Side chain choices in a minibinder against a SufE family protein

The target was a SufE family protein from Eggerthellaceae, or possibly one domain of it. Its binding site, built from helices and neighboring loops, combined aromatic and aliphatic side chains with several acidic residues and an arginine.

The target sequence was: MNPACEAQDALVADFEELDDPFFRYEYLLGLAAELPVMSEKDKKRAAKVEGCQSSVWMIVERNDDGTLSFAFESDTLIVRGVLRVMQIVFSERTPADILNCPFNLPARAGLDDLFEAQRRNGMRAIASAIFTQAERAR

The binder was a helical miniprotein of 81 residues, which began as: MREKVRKLAEELPFLAYLMPPEKKRRAKEAIEEFKRRIDNGEEKDPLEAFRRLIRRLKEINGGKNEKFDRMLEKLLGIAEQ

Predicted complex (target, then binder):
Amino acid sequence: MNPACEAQDALVADFEELDDPFFRYEYLLGLAAELPVMSEKDKKRAAKVEGCQSSVWMIVERNDDGTLSFAFESDTLIVRGVLRVMQIVFSERTPADILNCPFNLPARAGLDDLFEAQRRNGMRAIASAIFTQAERAR
Amino acid sequence: MREKVRKLAEELPFLAYLMPPEKKRRAKEAIEEFKRRIDNGEEKDPLEAFRRLIRRLKEINGGKNEKFDRMLEKLLGIAEQ
């Protein structure tokens, strides 16, 4: 079983137990607090993700065991929450596991109702950036 | 402080999106006015300006949605850290 997809499925289940948009928003803010703060030094070397209205920084590194580590930052708290979700799903995975796990949590977890279309496009851009890095790391 | 509350103001449209149309319009106007005043350097005390915005959003809500007010207080608490 693909561990990235297992992590995504578990997060979907967590959101599905929250049947109120405000509770789902609150859960995302809690996840935002878990995302480590990226230093200014790291922001200078990070890639800035295109297509997002918020600023999004990403660093990808290959670990000795062939997995990828992702570090993220954003100037928007709710986006930091989404980035933490993506980190839980995709960080410390092999490129193959990442590429075989489409990111469909926003639709499955009812998060699309929390965001205007431009913000939803930004989430897709972030996921695309992750998959591009996994493809390059194969 | 100014950058902190300016960034937190970007969270507020997500909450306003869930309001009924008339309240949503009024909330969006208040948020945009706050952002404009901050961006133009018109607020000498950015944190107090943010507190005023939060109070205004609660007034617009009119006590109808307790969860909305709780989320506003959570964002204000973050600003005050």

All structures and binding effects described here came from computation, and none was measured. Each variant was made by mutating the parent sequence, meaning the best binder design up to that point.

The first variant combined Glu11 to Gln with Tyr17 to Glu, both in the binder's first helix. Glu11 had rested against target Thr76 and Leu77 and hydrogen bonded to the target backbone at Leu77 and Ile78, while Tyr17 had touched target Glu116. Relative to the parent sequence, predicted binding deteriorated. No reliable bound arrangement emerged. Losing the charge at position 11 may have weakened the backbone bonds, or the new glutamate may have repelled Glu116.

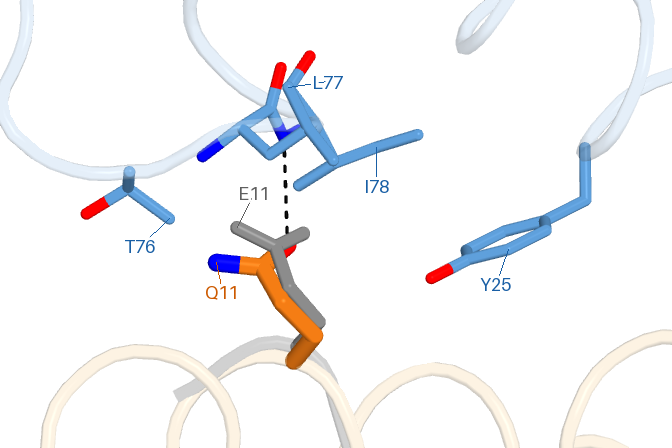
Glu11 to Gln is shown with target Tyr25, Thr76, Leu77 and Ile78, with the old side chain gray, the new one orange and target residues blue. Here and below, any dashes link polar atoms that lie close in one sampled model; the discussion ignores those that don't recur across predictions.

Next, Phe14 to Glu in the first helix was paired with Ile78 to Phe in the binder's fourth helix. Phe14 had sat among target Tyr25, Ile78, Phe115 and Arg119, and the binder's own Ile78 had grazed target Leu77. The pair was predicted to underperform the parent sequence, and the binder could not be placed with confidence. Burying a charge among largely nonpolar residues was a plausible cause, though the bulkier phenylalanine could also have contributed.

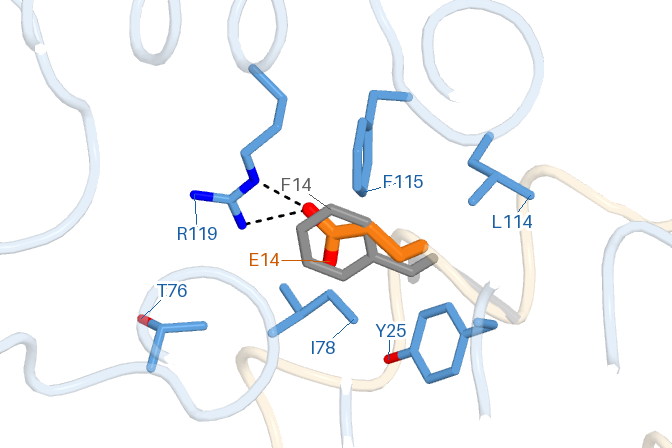
Phe14 to Glu is shown with target Tyr25, Ile78, Phe115 and Arg119.

Lys7 to His changed a first-helix residue that only brushed target Asp75. The variant's predicted affinity stayed about level with the parent sequence, which was retained. Histidine made the same glancing contact, suggesting that the lysine's charge had contributed little.

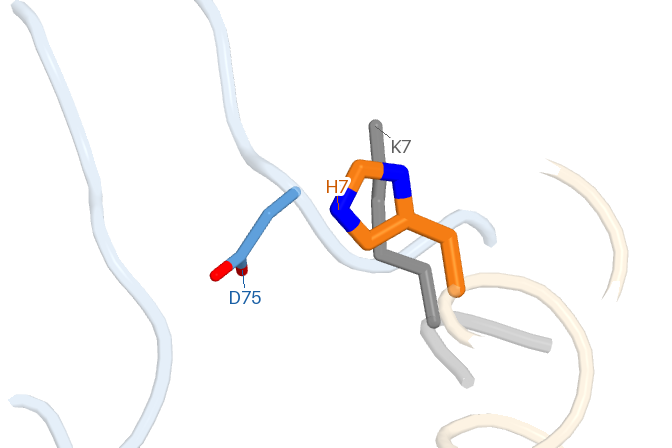
Lys7 to His is shown beside target Asp75.

Glu11 to Leu put a nonpolar side chain where glutamate had bonded to the target backbone at Leu77 and Ile78. Modelled binding deteriorated, and no convincing complex formed. A leucine side chain cannot accept hydrogen bonds, so this single mutation suggested that the polar link to the backbone mattered.

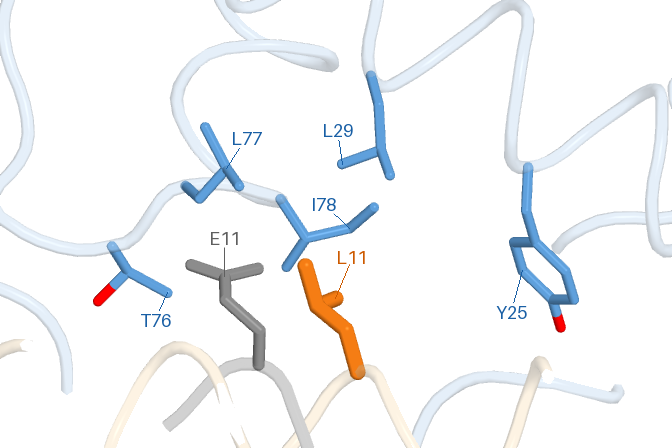
Glu11 to Leu is shown with target Tyr25, Leu29, Thr76, Leu77 and Ile78.

Glu11 to Asp shortened that same backbone-bonding side chain by one carbon. It was predicted to outperform the parent sequence and was carried forward. Aspartate kept the contacts with target Thr76 and Leu77 and the bonds to the target backbone at Leu77 and Ile78. With the partners unchanged, the likely advantage was geometric: a shorter side chain can present the same carboxylate while giving up less freedom of movement.

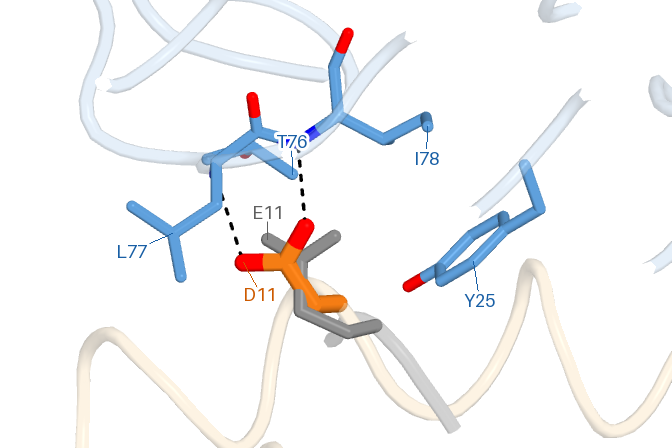
Glu11 to Asp is shown with target Tyr25, Thr76, Leu77 and Ile78.

Lys7 to His was then tried on the new parent sequence, in which the lysine lay against target Asp75. Computed affinity stayed roughly level, and the mutation was not kept. Histidine also lay against Asp75, apparently serving about as well as lysine.

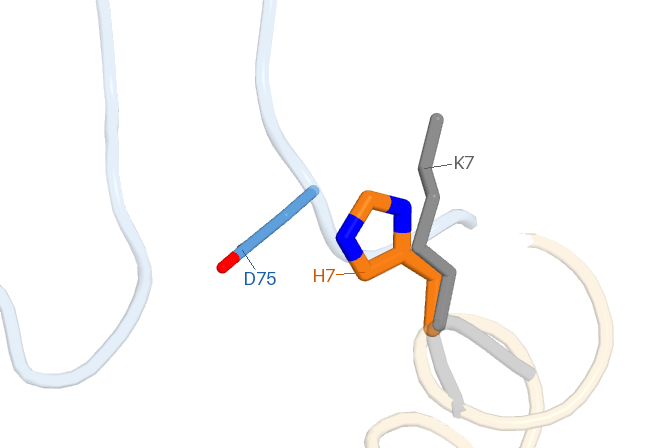
Lys7 to His is shown next to target Asp75.

Another variant joined Glu10 to Tyr, in the first helix, with Asn65 to Tyr, in a loop. Glu10 had made faint contact with target Thr76, and Asn65 had leaned on target Phe22. Predicted binding worsened relative to the parent sequence. Tyr10 reached target Asp75, but Tyr65 found no stable partner. The lost Phe22 contact might have explained the decline, although neither mutation was tested alone.

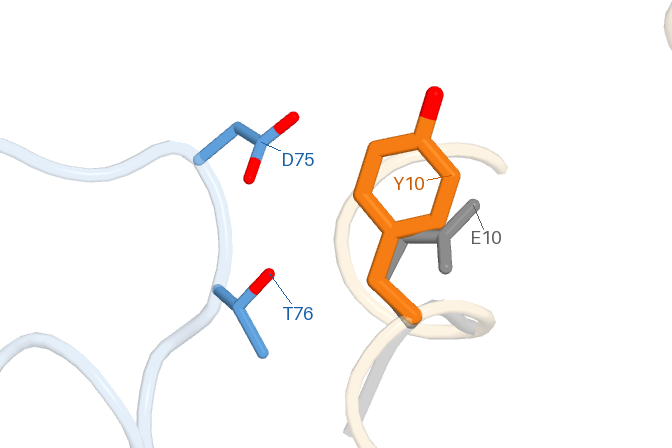
Glu10 to Tyr is shown with target Asp75 and Thr76.

Met71 to Leu altered a fourth-helix residue that touched target Tyr25 and Glu26. This variant outperformed the parent sequence in the predictions and replaced it. Leu71 kept both contacts and added target Phe22. Elsewhere, binder Asp11 gained a backbone hydrogen bond to target Tyr25, while binder Leu18 lost contact with target Pro21. The branched, less flexible leucine probably fitted more snugly against the two aromatic rings.

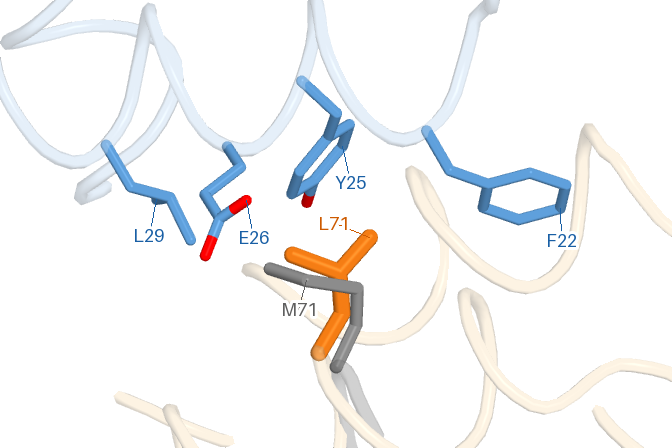
Met71 to Leu is shown with target Phe22, Tyr25, Glu26 and Leu29.

Leu18 to Ile moved the branch point of a first-helix side chain that lay against target Phe22 and Leu114. The variant's predicted affinity sank below that of the parent sequence. Isoleucine touched the same residues, so the contacts did not explain the result. Branching next to the backbone may have suited the helix or the local packing less well.

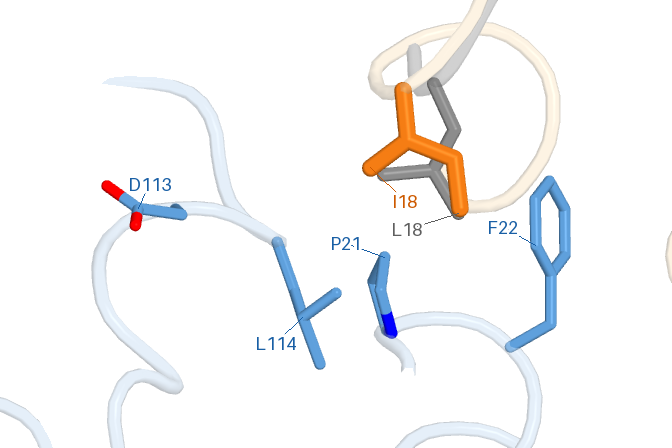
Leu18 to Ile is shown with target Pro21, Phe22, Asp113 and Leu114.

Phe68 to Gln replaced a ring in the fourth helix that had met target Phe22. Relative to the parent sequence, computed binding deteriorated. Glutamine still reached Phe22, but its polar amide was probably a poorer partner for that ring than another broad, nonpolar surface.

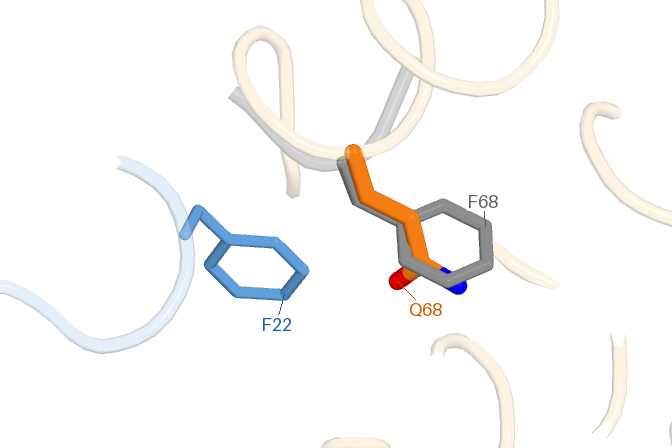
Phe68 to Gln is shown beside target Phe22.

One position earlier, Lys67 to Thr changed a residue that touched target Phe22 and Phe23 and formed a salt bridge with target Asp20. The variant was predicted to roughly match the parent sequence and was not adopted. Threonine kept both aromatic contacts but lost Asp20, while binder Leu18 regained target Pro21. The salt bridge may have been worth little, as is common when water competes for both charges.

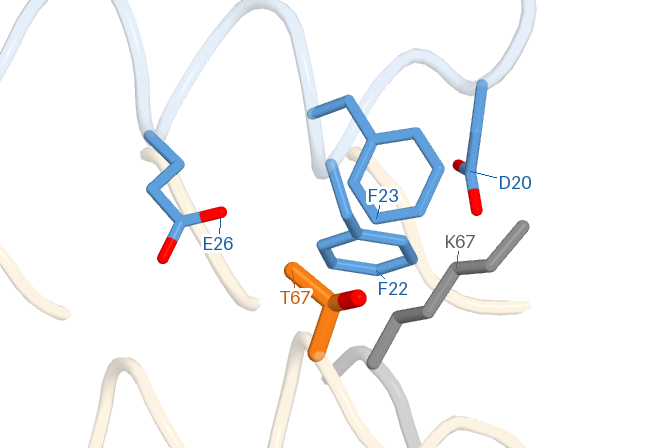
Lys67 to Thr is shown with target Asp20, Phe22, Phe23 and Glu26.

Lys7 to His and Pro13 to Glu came together in the first helix. Lys7 had only skimmed target Asp75, and Pro13 had no consistent target contact. Predicted affinity rose far above that of the parent sequence, and both mutations were carried forward. His7 settled against Asp75, and Glu13 formed a salt bridge with target Arg119. Binder Glu10 also paired with that arginine, binder Phe14 reached target Val79, and binder Leu18 touched target Pro21.

Since Lys7 to His alone had made little difference in earlier parent sequences, Pro13 to Glu was the likelier source of the gain, though the two may have cooperated. Besides supplying a complementary charge, it removed a proline, which may have let the helix sit more regularly along the site.

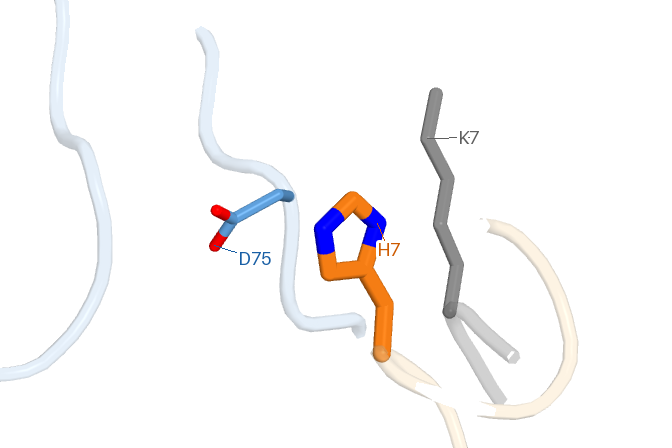
Lys7 to His is shown with target Asp75.

In the fourth helix, Lys67 to Arg was combined with Leu75 to Arg. Lys67 had contacted target Asp20, Phe22 and Phe23, and Leu75 had rested on target Leu29. Modelled binding deteriorated sharply. Arg67 switched its salt bridge from Asp20 to target Glu26, while Arg75 kept Leu29 and hydrogen bonded to target Tyr25. Binder Arg70 lost its own bridge to Glu26, and binder Leu8 and Leu71 lost target Leu77 and Phe22, respectively. A large charged group at a nonpolar contact, competition for Glu26, or both may have unsettled the interface.

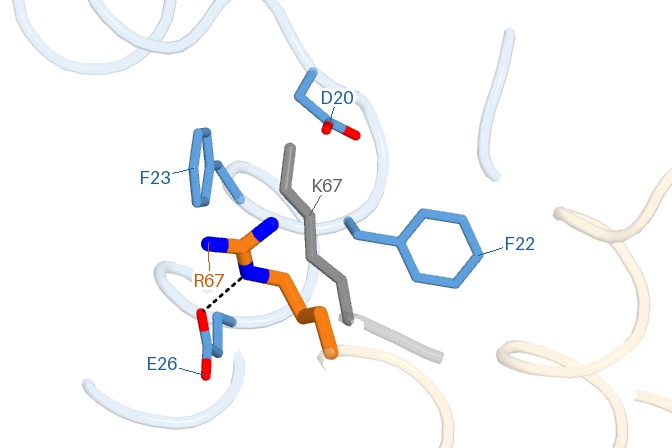
Lys67 to Arg is shown with target Asp20, Phe22, Phe23 and Glu26.

The next variant carried Asp11 to Pro and Phe14 to Leu. Asp11 had bonded to the target backbone at Leu77 and Ile78, and Phe14 had touched target Tyr25, Thr76, Ile78, Val79, Phe115 and Arg119. The pair was predicted to underperform the parent sequence by a wide margin. Pro11 kept the backbone bond to target Tyr25 but lost those to Leu77 and Ile78, and Leu14 reached only target Ile78 and Phe115. Binder His7 and Glu10 gained contacts as Leu8, Tyr17 and Leu18 lost some. Proline lacks a carboxylate and may have distorted the helix, but this variant alone could not apportion the loss.

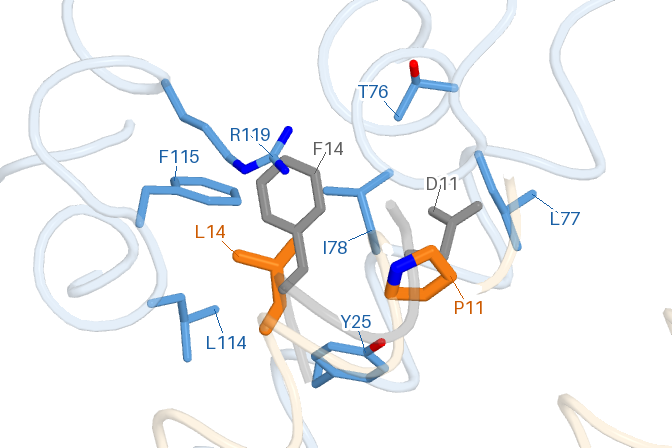
Asp11 to Pro and Phe14 to Leu are shown with target Tyr25, Thr76, Leu77, Ile78, Phe115 and Arg119.

Phe14 to Val and Lys67 to Thr shortened two side chains, the ring nestled around target Tyr25, Ile78 and Phe115 and the lysine paired with target Asp20. Expected affinity stayed about level, so the parent sequence stood. Val14 retained target Tyr25, Ile78, Phe115 and Arg119 while losing Thr76 and Val79, and Thr67 again kept target Phe22 and Phe23. A smaller nonpolar residue seemed sufficient at position 14, at least in this pairing.

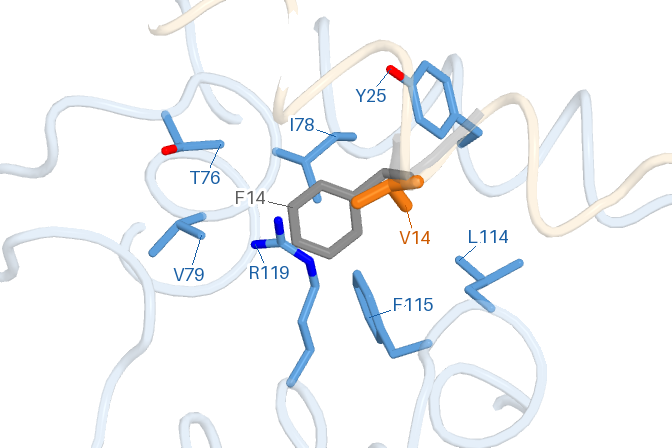
Phe14 to Val is shown with target Tyr25, Thr76, Ile78, Val79, Phe115 and Arg119.

Lys28 to Arg changed a second-helix residue that formed a salt bridge with target Glu116. Predicted binding remained essentially unchanged, and lysine stayed. Arginine made the same bridge, so its larger charged group apparently added nothing useful.

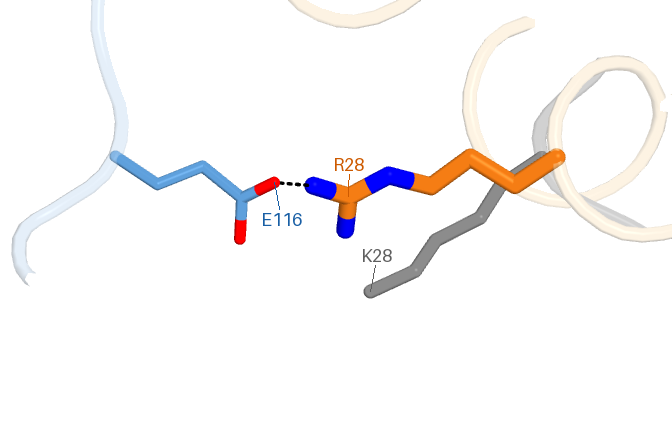
Lys28 to Arg is shown beside target Glu116.

Arg25 to Glu reversed a charge in the second helix, at a position with no lasting target contact. In the predictions it roughly matched the parent sequence and was set aside. Glu25 also stayed clear of the target, but the bridge between binder Lys28 and target Glu116 disappeared, suggesting that this pairing was dispensable.

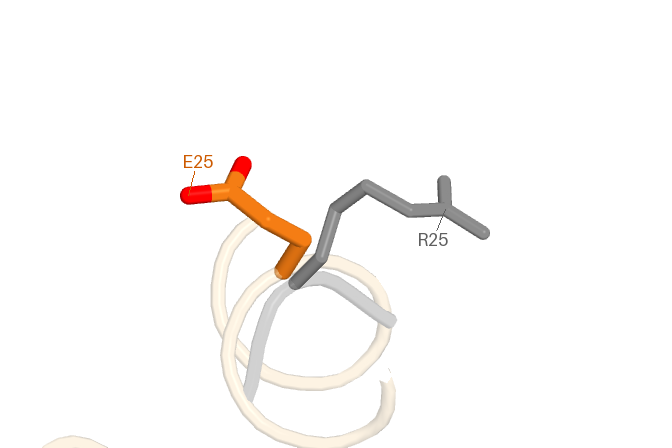
Arg25 to Glu is shown with no target residue close enough to draw.

Phe14 to Leu was also made by itself, replacing the ring that touched target Tyr25, Thr76, Ile78, Val79, Phe115 and Arg119. Predicted affinity stayed about level with the parent sequence, and phenylalanine was retained. Leucine held on to target Ile78, Phe115 and Arg119, while binder Glu13 came near the like charge of target Glu116. The remaining packing was apparently enough, which pointed to proline as the main cause of the large drop when Asp11 to Pro accompanied this mutation.

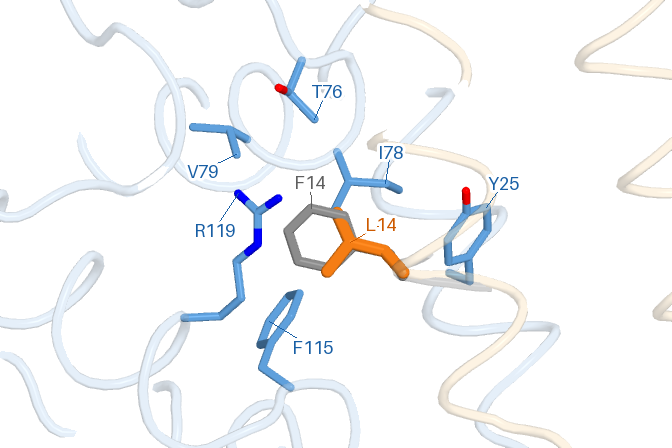
Phe14 to Leu is shown with target Tyr25, Thr76, Ile78, Val79, Phe115 and Arg119.

The best design overall carried Lys7 to His, Glu11 to Asp, Pro13 to Glu and Met71 to Leu. Its interface was modelled with confidence, and its predicted binding was far better than that of the starting design.

Its sequence was: MREKVRHLAEDLEFLAYLMPPEKKRRAKEAIEEFKRRIDNGEEKDPLEAFRRLIRRLKEINGGKNEKFDRLLEKLLGIAEQ

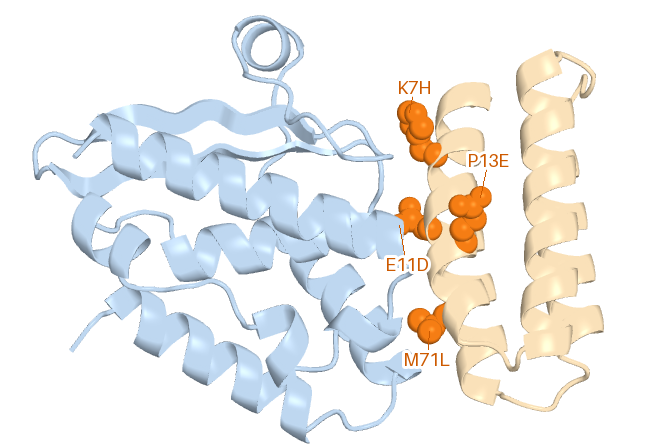
The final complex is shown with the target pale blue, the binder pale orange and the side chains that differ from the start as orange spheres.

Taken together, the predictions favored a binder whose first helix offered a carboxylate at position 11 to the target backbone at Leu77 and Ile78, with aspartate preferred over glutamate. They also favored glutamate at position 13, tested alongside His7, where it joined binder Glu10 in pairing with target Arg119. Position 14 appeared to need a nonpolar side chain but tolerated smaller ones. Around target Phe22 and Tyr25, the preferences were narrower: leucine over isoleucine at binder position 18, phenylalanine over glutamine at 68, and leucine over methionine at 71.

The choice between lysine and histidine at position 7 seemed to matter little on its own, as did the salt bridges from binder positions 28 and 67. The predictions disfavored every variant that removed the acid at position 11. On the less direct evidence of paired mutations, they also argued against charges at the nonpolar positions 14 and 75, and against tyrosines at 10 and 65 together.